User: What surface does this minibinder cover on its target, a Pseudomonadota protein containing a putative restriction endonuclease domain?

Target: MTALRKVTYLSEQEYLASELIAEVRHEYIDGQIYAMAGAGENHNRISLNIGFHLRAAARGGHCGVFLSDMKLKIAWQKAYYYPDVMLVCNRQDEGEYFKQLPCLIAEVLSPSTNKVDRREKLWAYQKIPSLRYYLLVSANRENVEYFVRNSQDEWQSALLEVDETLTVECENYQAVLSLSNIYEDVVFDD

Starting binder: GKPFNDLSDEEKQEFLAWMKEYNPPLYERLMRRVAKQPGGSYDNPDIQVVLSVMLSIYRRLHQ

Backbone model:
């Protein structure tokens, strides 16, 4: 009798358990895993700057700010991601190893940061009912594209201008982001 | 079913051999993590979660 082939579909339970002992983090989409590349200094500084300003505004309140070690679960897609920054203002979102109901997601983009198509993430994230803000932040130059869900559940996008501020409003929460505070202490080549 | 720590040595060896064939990369990572524990113990909570999940799969496939 021939030995059975190794399983090619990884269950969500298997994935979550394996990530506890993983040497690198993996994104997961419906049975398949995708290793994440490491990030450089600018990526780290930018993520920290965004997290810092969001966290400062969360002091004494109910919102949590999470960096790239916290998973985002998208249940209908059977997917798990590691956004660079998440803001979660839903008290019911109590998962120790993943969140499901962020108000804001920020992704810091470099050529090597993610193996999953950006279009796929944009499409999936826009279906998260709690999500109000999705930021695409360049690690290579001062450039932030943001998507905001309005009161009619419509998504609008824009580039953050030099003299502009983005007011992040979630349940009983307000923070202000600008290019200058996102890119503080970040030095680009050239 | 019984937790991994309550299995006999023979049962543990049989399960781990199956795991090595079923998901070799996970098995190798698990054994590296165990080797870093004091005395090569399986008692680490993360290791126990992996063992619990994989035992559940093992039992379902061998009903």
């Amino acid at each position: 009798m021939t030995a059975l082939r190794k399983v090619t579909y990884l269950s969500e339970q298997e994935y979550l358990a394996s990530e506890l002992i993983a040497e690198v983090r993996h994104e997961y989409i419906d049975g398949q895993i995708y290793a994440m590349a490491g990030a450089g200094e600018n990526h780290n500084r930018i993520s920290l700057n965004i997290g810092f300003h969001l966290r400062a505004a969360a002091r004494g309140g109910h919102c949590g700010v999470f960096l790239s070690d916290m998973k985002l679960k998208i249940a209908w897609q059977k997917a798990y991601y590691y956004p660079d920054v998440m803001l979660v203002c839903n008290r019911q979102d109590e998962g120790e190893y993943f969140k499901q109901l962020p108000c804001l997601i920020a992704e810091v983009l470099s050529p090597s940061t993610n193996k999953v198509d950006r279009r796929e993430k944009l499409w999936a994230y826009q279906k998260i009912p709690s999500l109000r803000y999705y930021l695409l932040v360049s690690a290579n130059r001062e450039n932030v594209e943001y998507f905001v869900r309005n009161s009619q559940d419509e998504w609008q996008s824009a580039l953050l201008e030099v003299d502009e501020t983005l007011t992040v409003e979630c349940e009983n929460y307000q923070a202000v982001l600008s290019l200058s505070n996102i890119y503080e202490d970040v030095v680009f080549d050239d | 079913g019984k937790p991994f720590n309550d299995l006999s040595d023979e049962e543990k060896q049989e399960f781990l051999a199956w795991m090595k064939e079923y998901n070799p990369p996970l098995y190798e990572r698990l054994m590296r993590r165990v080797a870093k524990q004091p005395g090569g113990s399986y008692d680490n909570p993360d290791i126990q979660v992996v063992l619990s999940v994989m035992l559940s799969i093992y039992r379902r496939l061998h009903q």

Reply: It covers a target helix running through Gln13, Glu14, Ala17, Ser18, Leu20 and Ile21, plus nearby loop residues Val7 and Glu23. The binder's second and third helices supply most of the contact. Every structure and binding outcome here is predicted, and none is measured.

User: The first round mutates the binder with L26V. What happens?

Reply: Leu26 rests against target Ser18 and Ile21. Predicted binding is weaker with valine, so the baseline, the best design so far, stays. The binder has no reliable placement, perhaps because the shorter side chain leaves a gap.

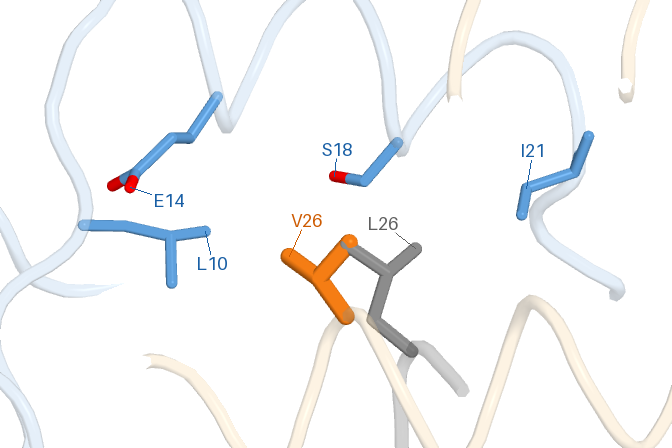
L26V beside target Leu10, Glu14, Ser18 and Ile21, with the old side chain gray, the new one orange and the target blue. In every panel, a dashed line is a polar contact in that particular model; some don't hold up in repeat predictions, and the text doesn't count them.

User: What about E21W, L26Y and D46H together?

Reply: Binder Glu21 grazes target Lys6, Leu26 meets Ser18 and Ile21, and Asp46 lies against Leu20. The predicted effect is negative. The docking becomes uncertain; the added rings may crowd the interface, but none can be singled out.

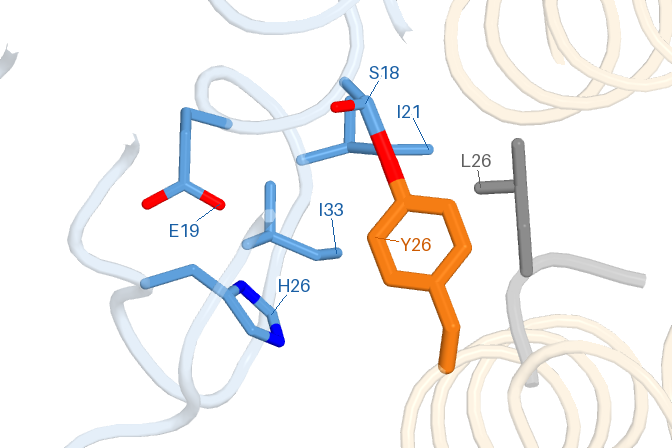
L26Y with target Ser18, Glu19, Ile21, His26 and Ile33.

User: And L26M, V49A and V53P?

Reply: Alongside Leu26's contacts, binder Val49 touches target Leu20, and Val53 touches Gln13 and Ala17. This set gives weaker predicted binding. No dependable arrangement emerges. Proline may disrupt the third helix and alanine offers less surface, though their effects are not separated.

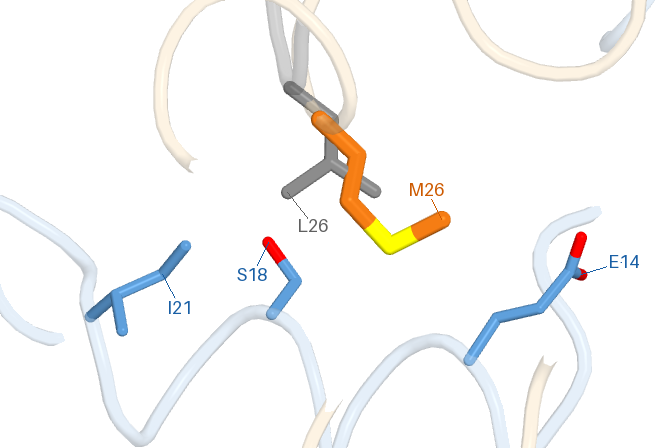
L26M with target Glu14, Ser18 and Ile21.

User: What does P24H do?

Reply: Binder Pro24 only brushes target Lys6. Predicted binding is essentially unchanged, and the baseline stands. Histidine finds no lasting partner, which may explain the indifference, although binder Tyr22 gains contact with target Arg5.

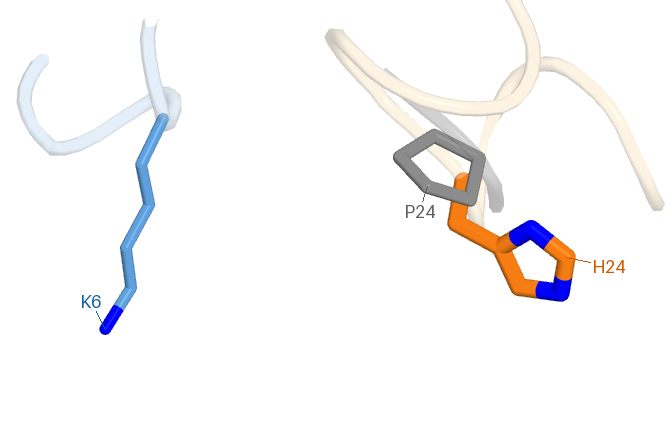
P24H with target Lys6.

User: How does L30F fare?

Reply: Binder Leu30 sits against target Ile21. With phenylalanine, the predicted effect is negative. The complex is no longer clearly defined, possibly because a rigid ring fits poorly in leucine's space.

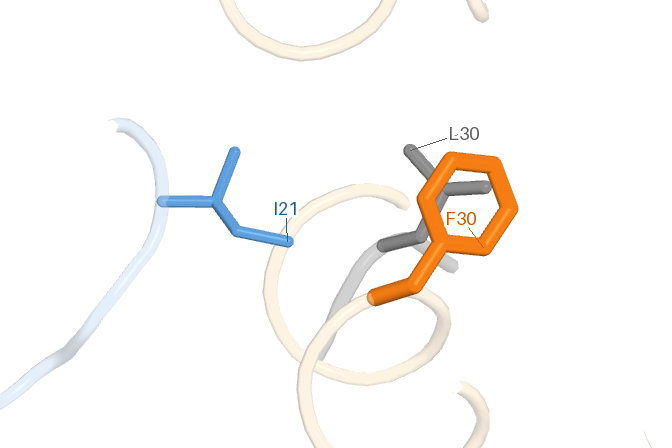
L30F with target Ile21.

User: What about P24D with P25I?

Reply: Binder Pro24 skims target Lys6, while Pro25 has no consistent partner. Predicted binding comes out weaker. The binder's position is uncertain, so contacts offer no explanation.

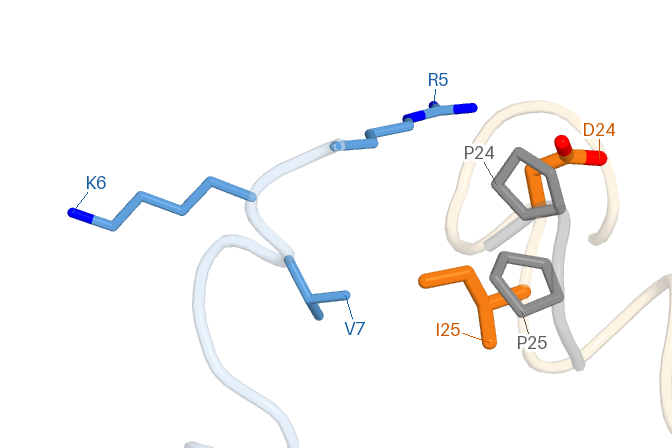
P24D and P25I with target Arg5, Lys6 and Val7.

User: And Y22F with L26N?

Reply: Binder Tyr22 touches target Val7, and Leu26 still meets Ser18 and Ile21. The pair has a negative predicted effect, leaving the starting design as baseline. No trustworthy docking results. Losing tyrosine's hydroxyl or placing a polar amide at a greasy contact could be responsible.

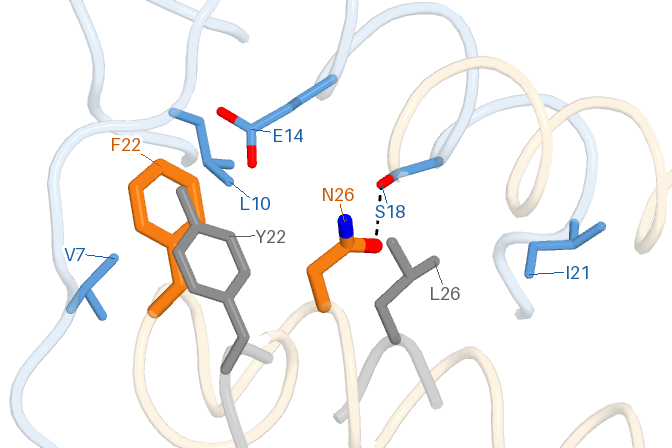
Y22F and L26N with target Val7, Leu10, Glu14, Ser18 and Ile21.

User: What comes of L26I, R29M and I57R?

Reply: Leu26 contacts target Ser18 and Ile21, binder Arg29 grazes those two plus Ala22 and His26, and binder Ile57 leans on Glu14. Predicted binding is much stronger, and this becomes the baseline.

Ile26 now meets target Leu10 and Ser18, Met29 lies against Ile21, Ala22 and His26, and Arg57 lightly touches Tyr9 and Glu14. Binder Lys36 gains a salt bridge to target Glu23, and binder Val53 reaches Glu14. Better nonpolar packing is a plausible cause, but the three mutations share the credit.

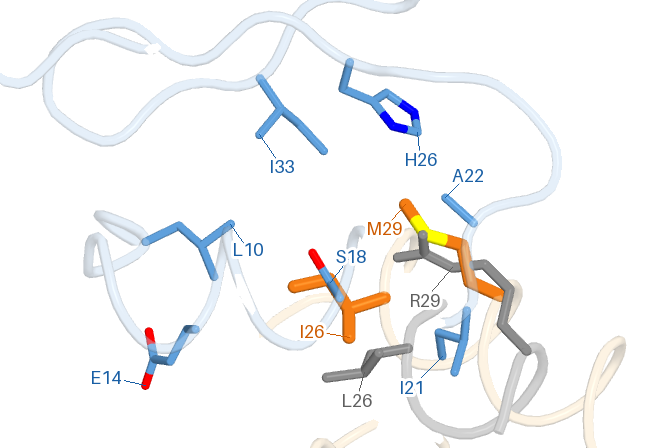
R29M and L26I with target Leu10, Glu14, Ser18, Ile21, Ala22, His26 and Ile33.

User: What do P24D and P25I do on this baseline?

Reply: Binder Pro24 now brushes target Arg5, and Pro25 still lacks a steady partner. Here the predicted effect is positive, and both are kept.

Asp24 lies against target Arg5, forming a salt bridge and a backbone hydrogen bond, while Ile25 grazes Arg5 and Ile33. Binder Asn23 gains target Leu10, though Met29 loses Ile21. The same pair hurt earlier, so it probably needs the preceding mutations to seat the binder suitably.

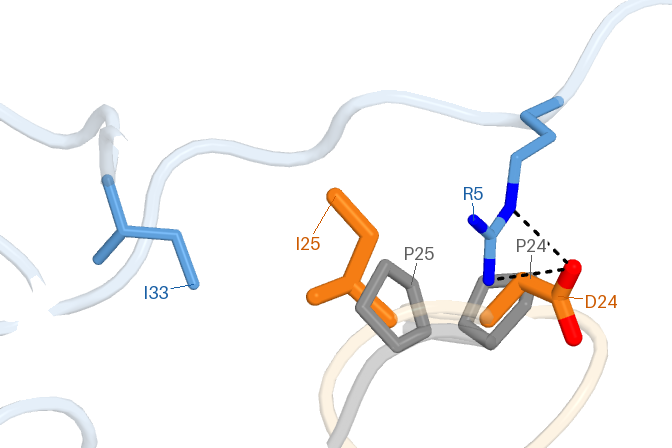
P24D and P25I with target Arg5 and Ile33.

User: How about E21Y and K36D?

Reply: In the baseline, binder Glu21 forms a salt bridge with target Lys6, and binder Lys36 with Glu23. Predicted binding is weaker, so neither is kept. Tyr21 only skims Lys6, and Asp36 puts negative charge near Glu23. The lost bridges and added repulsion probably contribute, in unknown shares.

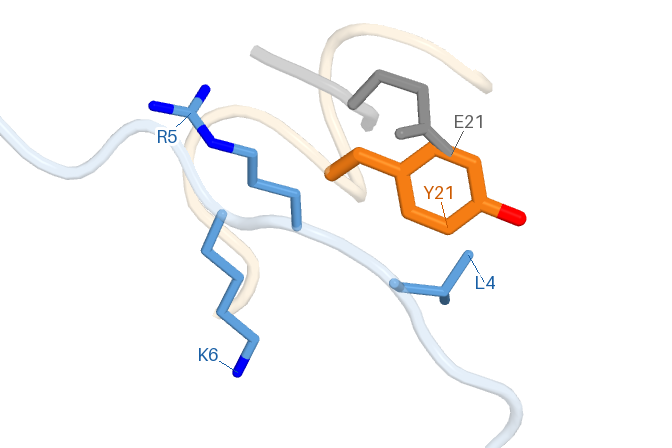
E21Y with target Leu4, Arg5 and Lys6.

User: What does V50F change?

Reply: Binder Val50 touches target Ala17 and Ile21. The mutation yields stronger predicted binding and joins the baseline.

Phe50 keeps both contacts and adds Ser18, suggesting that the ring fills room beside these small target residues. Elsewhere, binder Asn23 hydrogen-bonds to target Thr8's backbone and Ile25 settles against target Ile33, while Ile26 leaves Ser18.

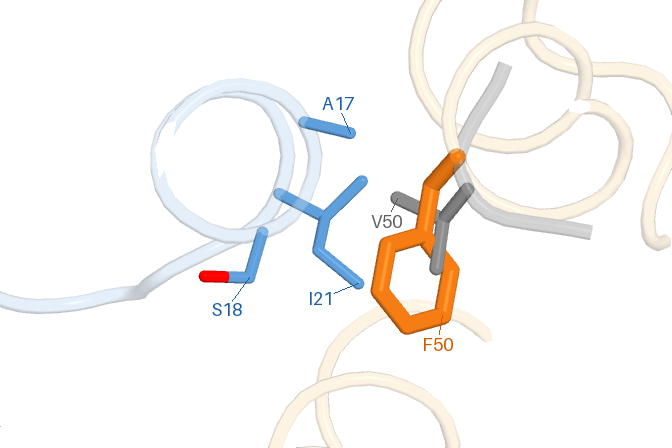
V50F with target Ala17, Ser18 and Ile21.

User: And F50Q?

Reply: Binder Phe50 covers target Ala17, Ser18 and Ile21. The predicted effect is negative, so phenylalanine stays. Glutamine touches the same residues and even hydrogen-bonds to Ser18, and binder Ile26 regains Ser18. That bond probably cannot repay the cost of burying a polar group and losing the ring.

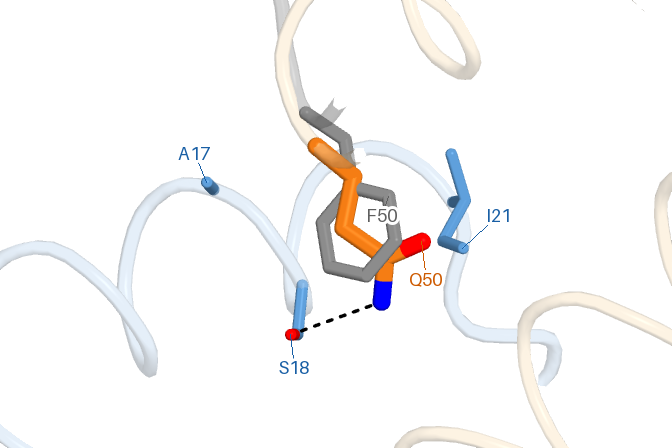
F50Q with target Ala17, Ser18 and Ile21.

User: What about reverting with D24P, I25P and M29R?

Reply: In this baseline, binder Asp24 just brushes target Arg5, Ile25 contacts Val7 and Ile33, and Met29 meets Ala22 and His26. Predicted binding turns weaker, and the reversions are dropped.

Neither proline holds a target contact. Arg29 touches target Ser18, Ile21 and Ala22, hydrogen-bonds to Ser18 and His26, and forms a salt bridge with Glu19. Those bonds may not offset the loss of Ile25's packing, but arginine's own effect is not isolated.

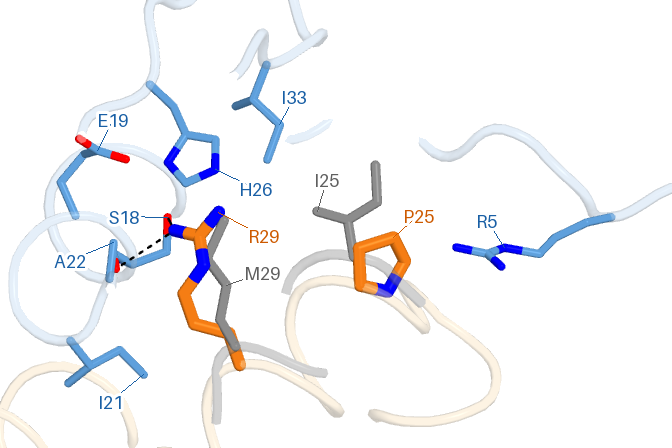
M29R and I25P with target Arg5, Ser18, Glu19, Ile21, Ala22, His26 and Ile33.

User: How does V49L do?

Reply: Binder Val49 lies against target Leu20. The predicted effect is neutral, and valine remains. Leucine touches the same residue, so its extra carbon seems to add little.

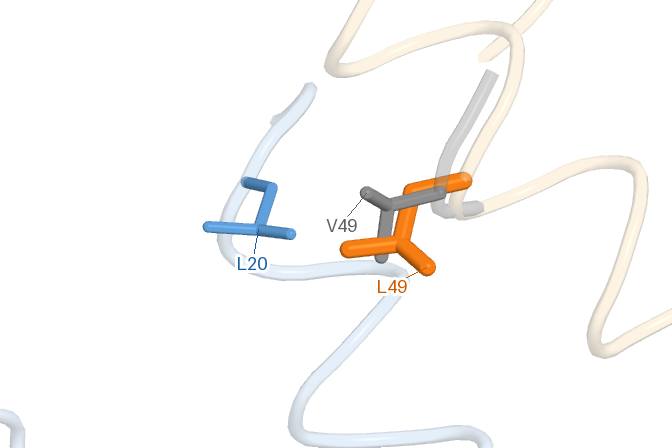
V49L with target Leu20.

User: And N23F with R33K?

Reply: Binder Asn23 hydrogen-bonds to target Thr8's backbone and touches Leu10; binder Arg33 hydrogen-bonds to Leu20's backbone and touches Ile21. Predicted binding stays about level, so the baseline holds.

Phe23 rests against target Thr8 and Leu10, and Lys33 keeps Ile21, but both hydrogen bonds disappear. Binder Ile26 gains target Ser18 and Arg57 bonds to Tyr9's backbone, while Tyr22 loses Glu14 and Ile25 loses Val7. Gains and losses plausibly cancel.

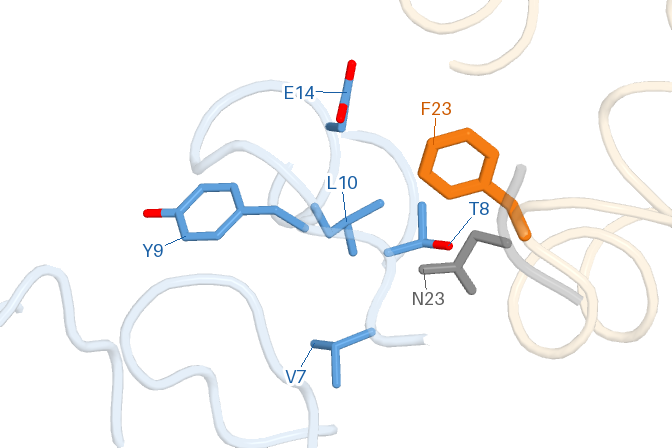
N23F with target Val7, Thr8, Tyr9, Leu10 and Glu14.

User: Which design is best overall?

Reply: The one carrying P24D, P25I, L26I, R29M, V50F and I57R. Its predicted binding is much stronger than the starting design's, with a confidently modelled interface.

Final binder: GKPFNDLSDEEKQEFLAWMKEYNDIIYEMLMRRVAKQPGGSYDNPDIQVFLSVMLSRYRRLHQ

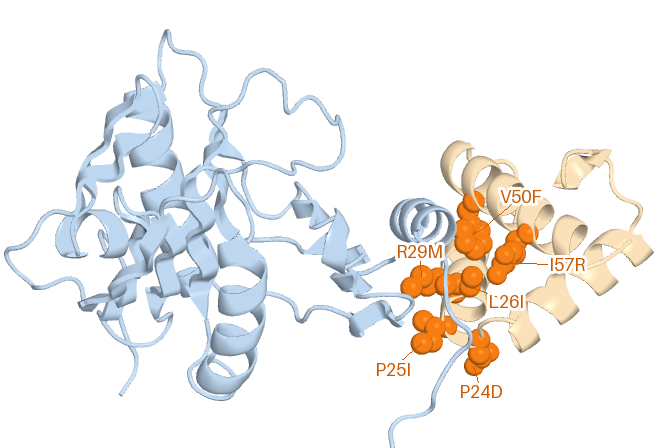
The final complex, with the target pale blue, the binder pale orange and side chains that differ from the start as orange spheres.

User: What does this target want from a binder?

Reply: The predictions favor a nonpolar center. Binder Phe50 covers target Ala17, Ser18 and Ile21, Leu30 also meets Ile21, and valine or leucine at 49 suits Leu20. Binder Val53 and Met54 lie against target Glu14. Alongside, binder Ile25 meets target Val7 and Ile33, Ile26 meets Leu10, and Met29 meets Ala22 and His26, although these three were adopted only in groups.

Around that center, the predictions favor complementary polar groups: binder Arg32 and Lys36 pair with target Glu23, Arg57 pairs with Glu14, and Tyr22 hydrogen-bonds to Thr8, Tyr9 and Glu14. Binder Asp24 near target Arg5 helps together with Ile25, but only once the mutations at 26, 29 and 57 are present.

They disfavor valine at binder position 26 and phenylalanine at 30, both tested on the starting design, and glutamine at 50. Less certainly, they argue against proline in the third helix and negative charge facing target Glu23. Extra hydrogen bonds do not guarantee stronger predicted binding when they come at the expense of nonpolar packing.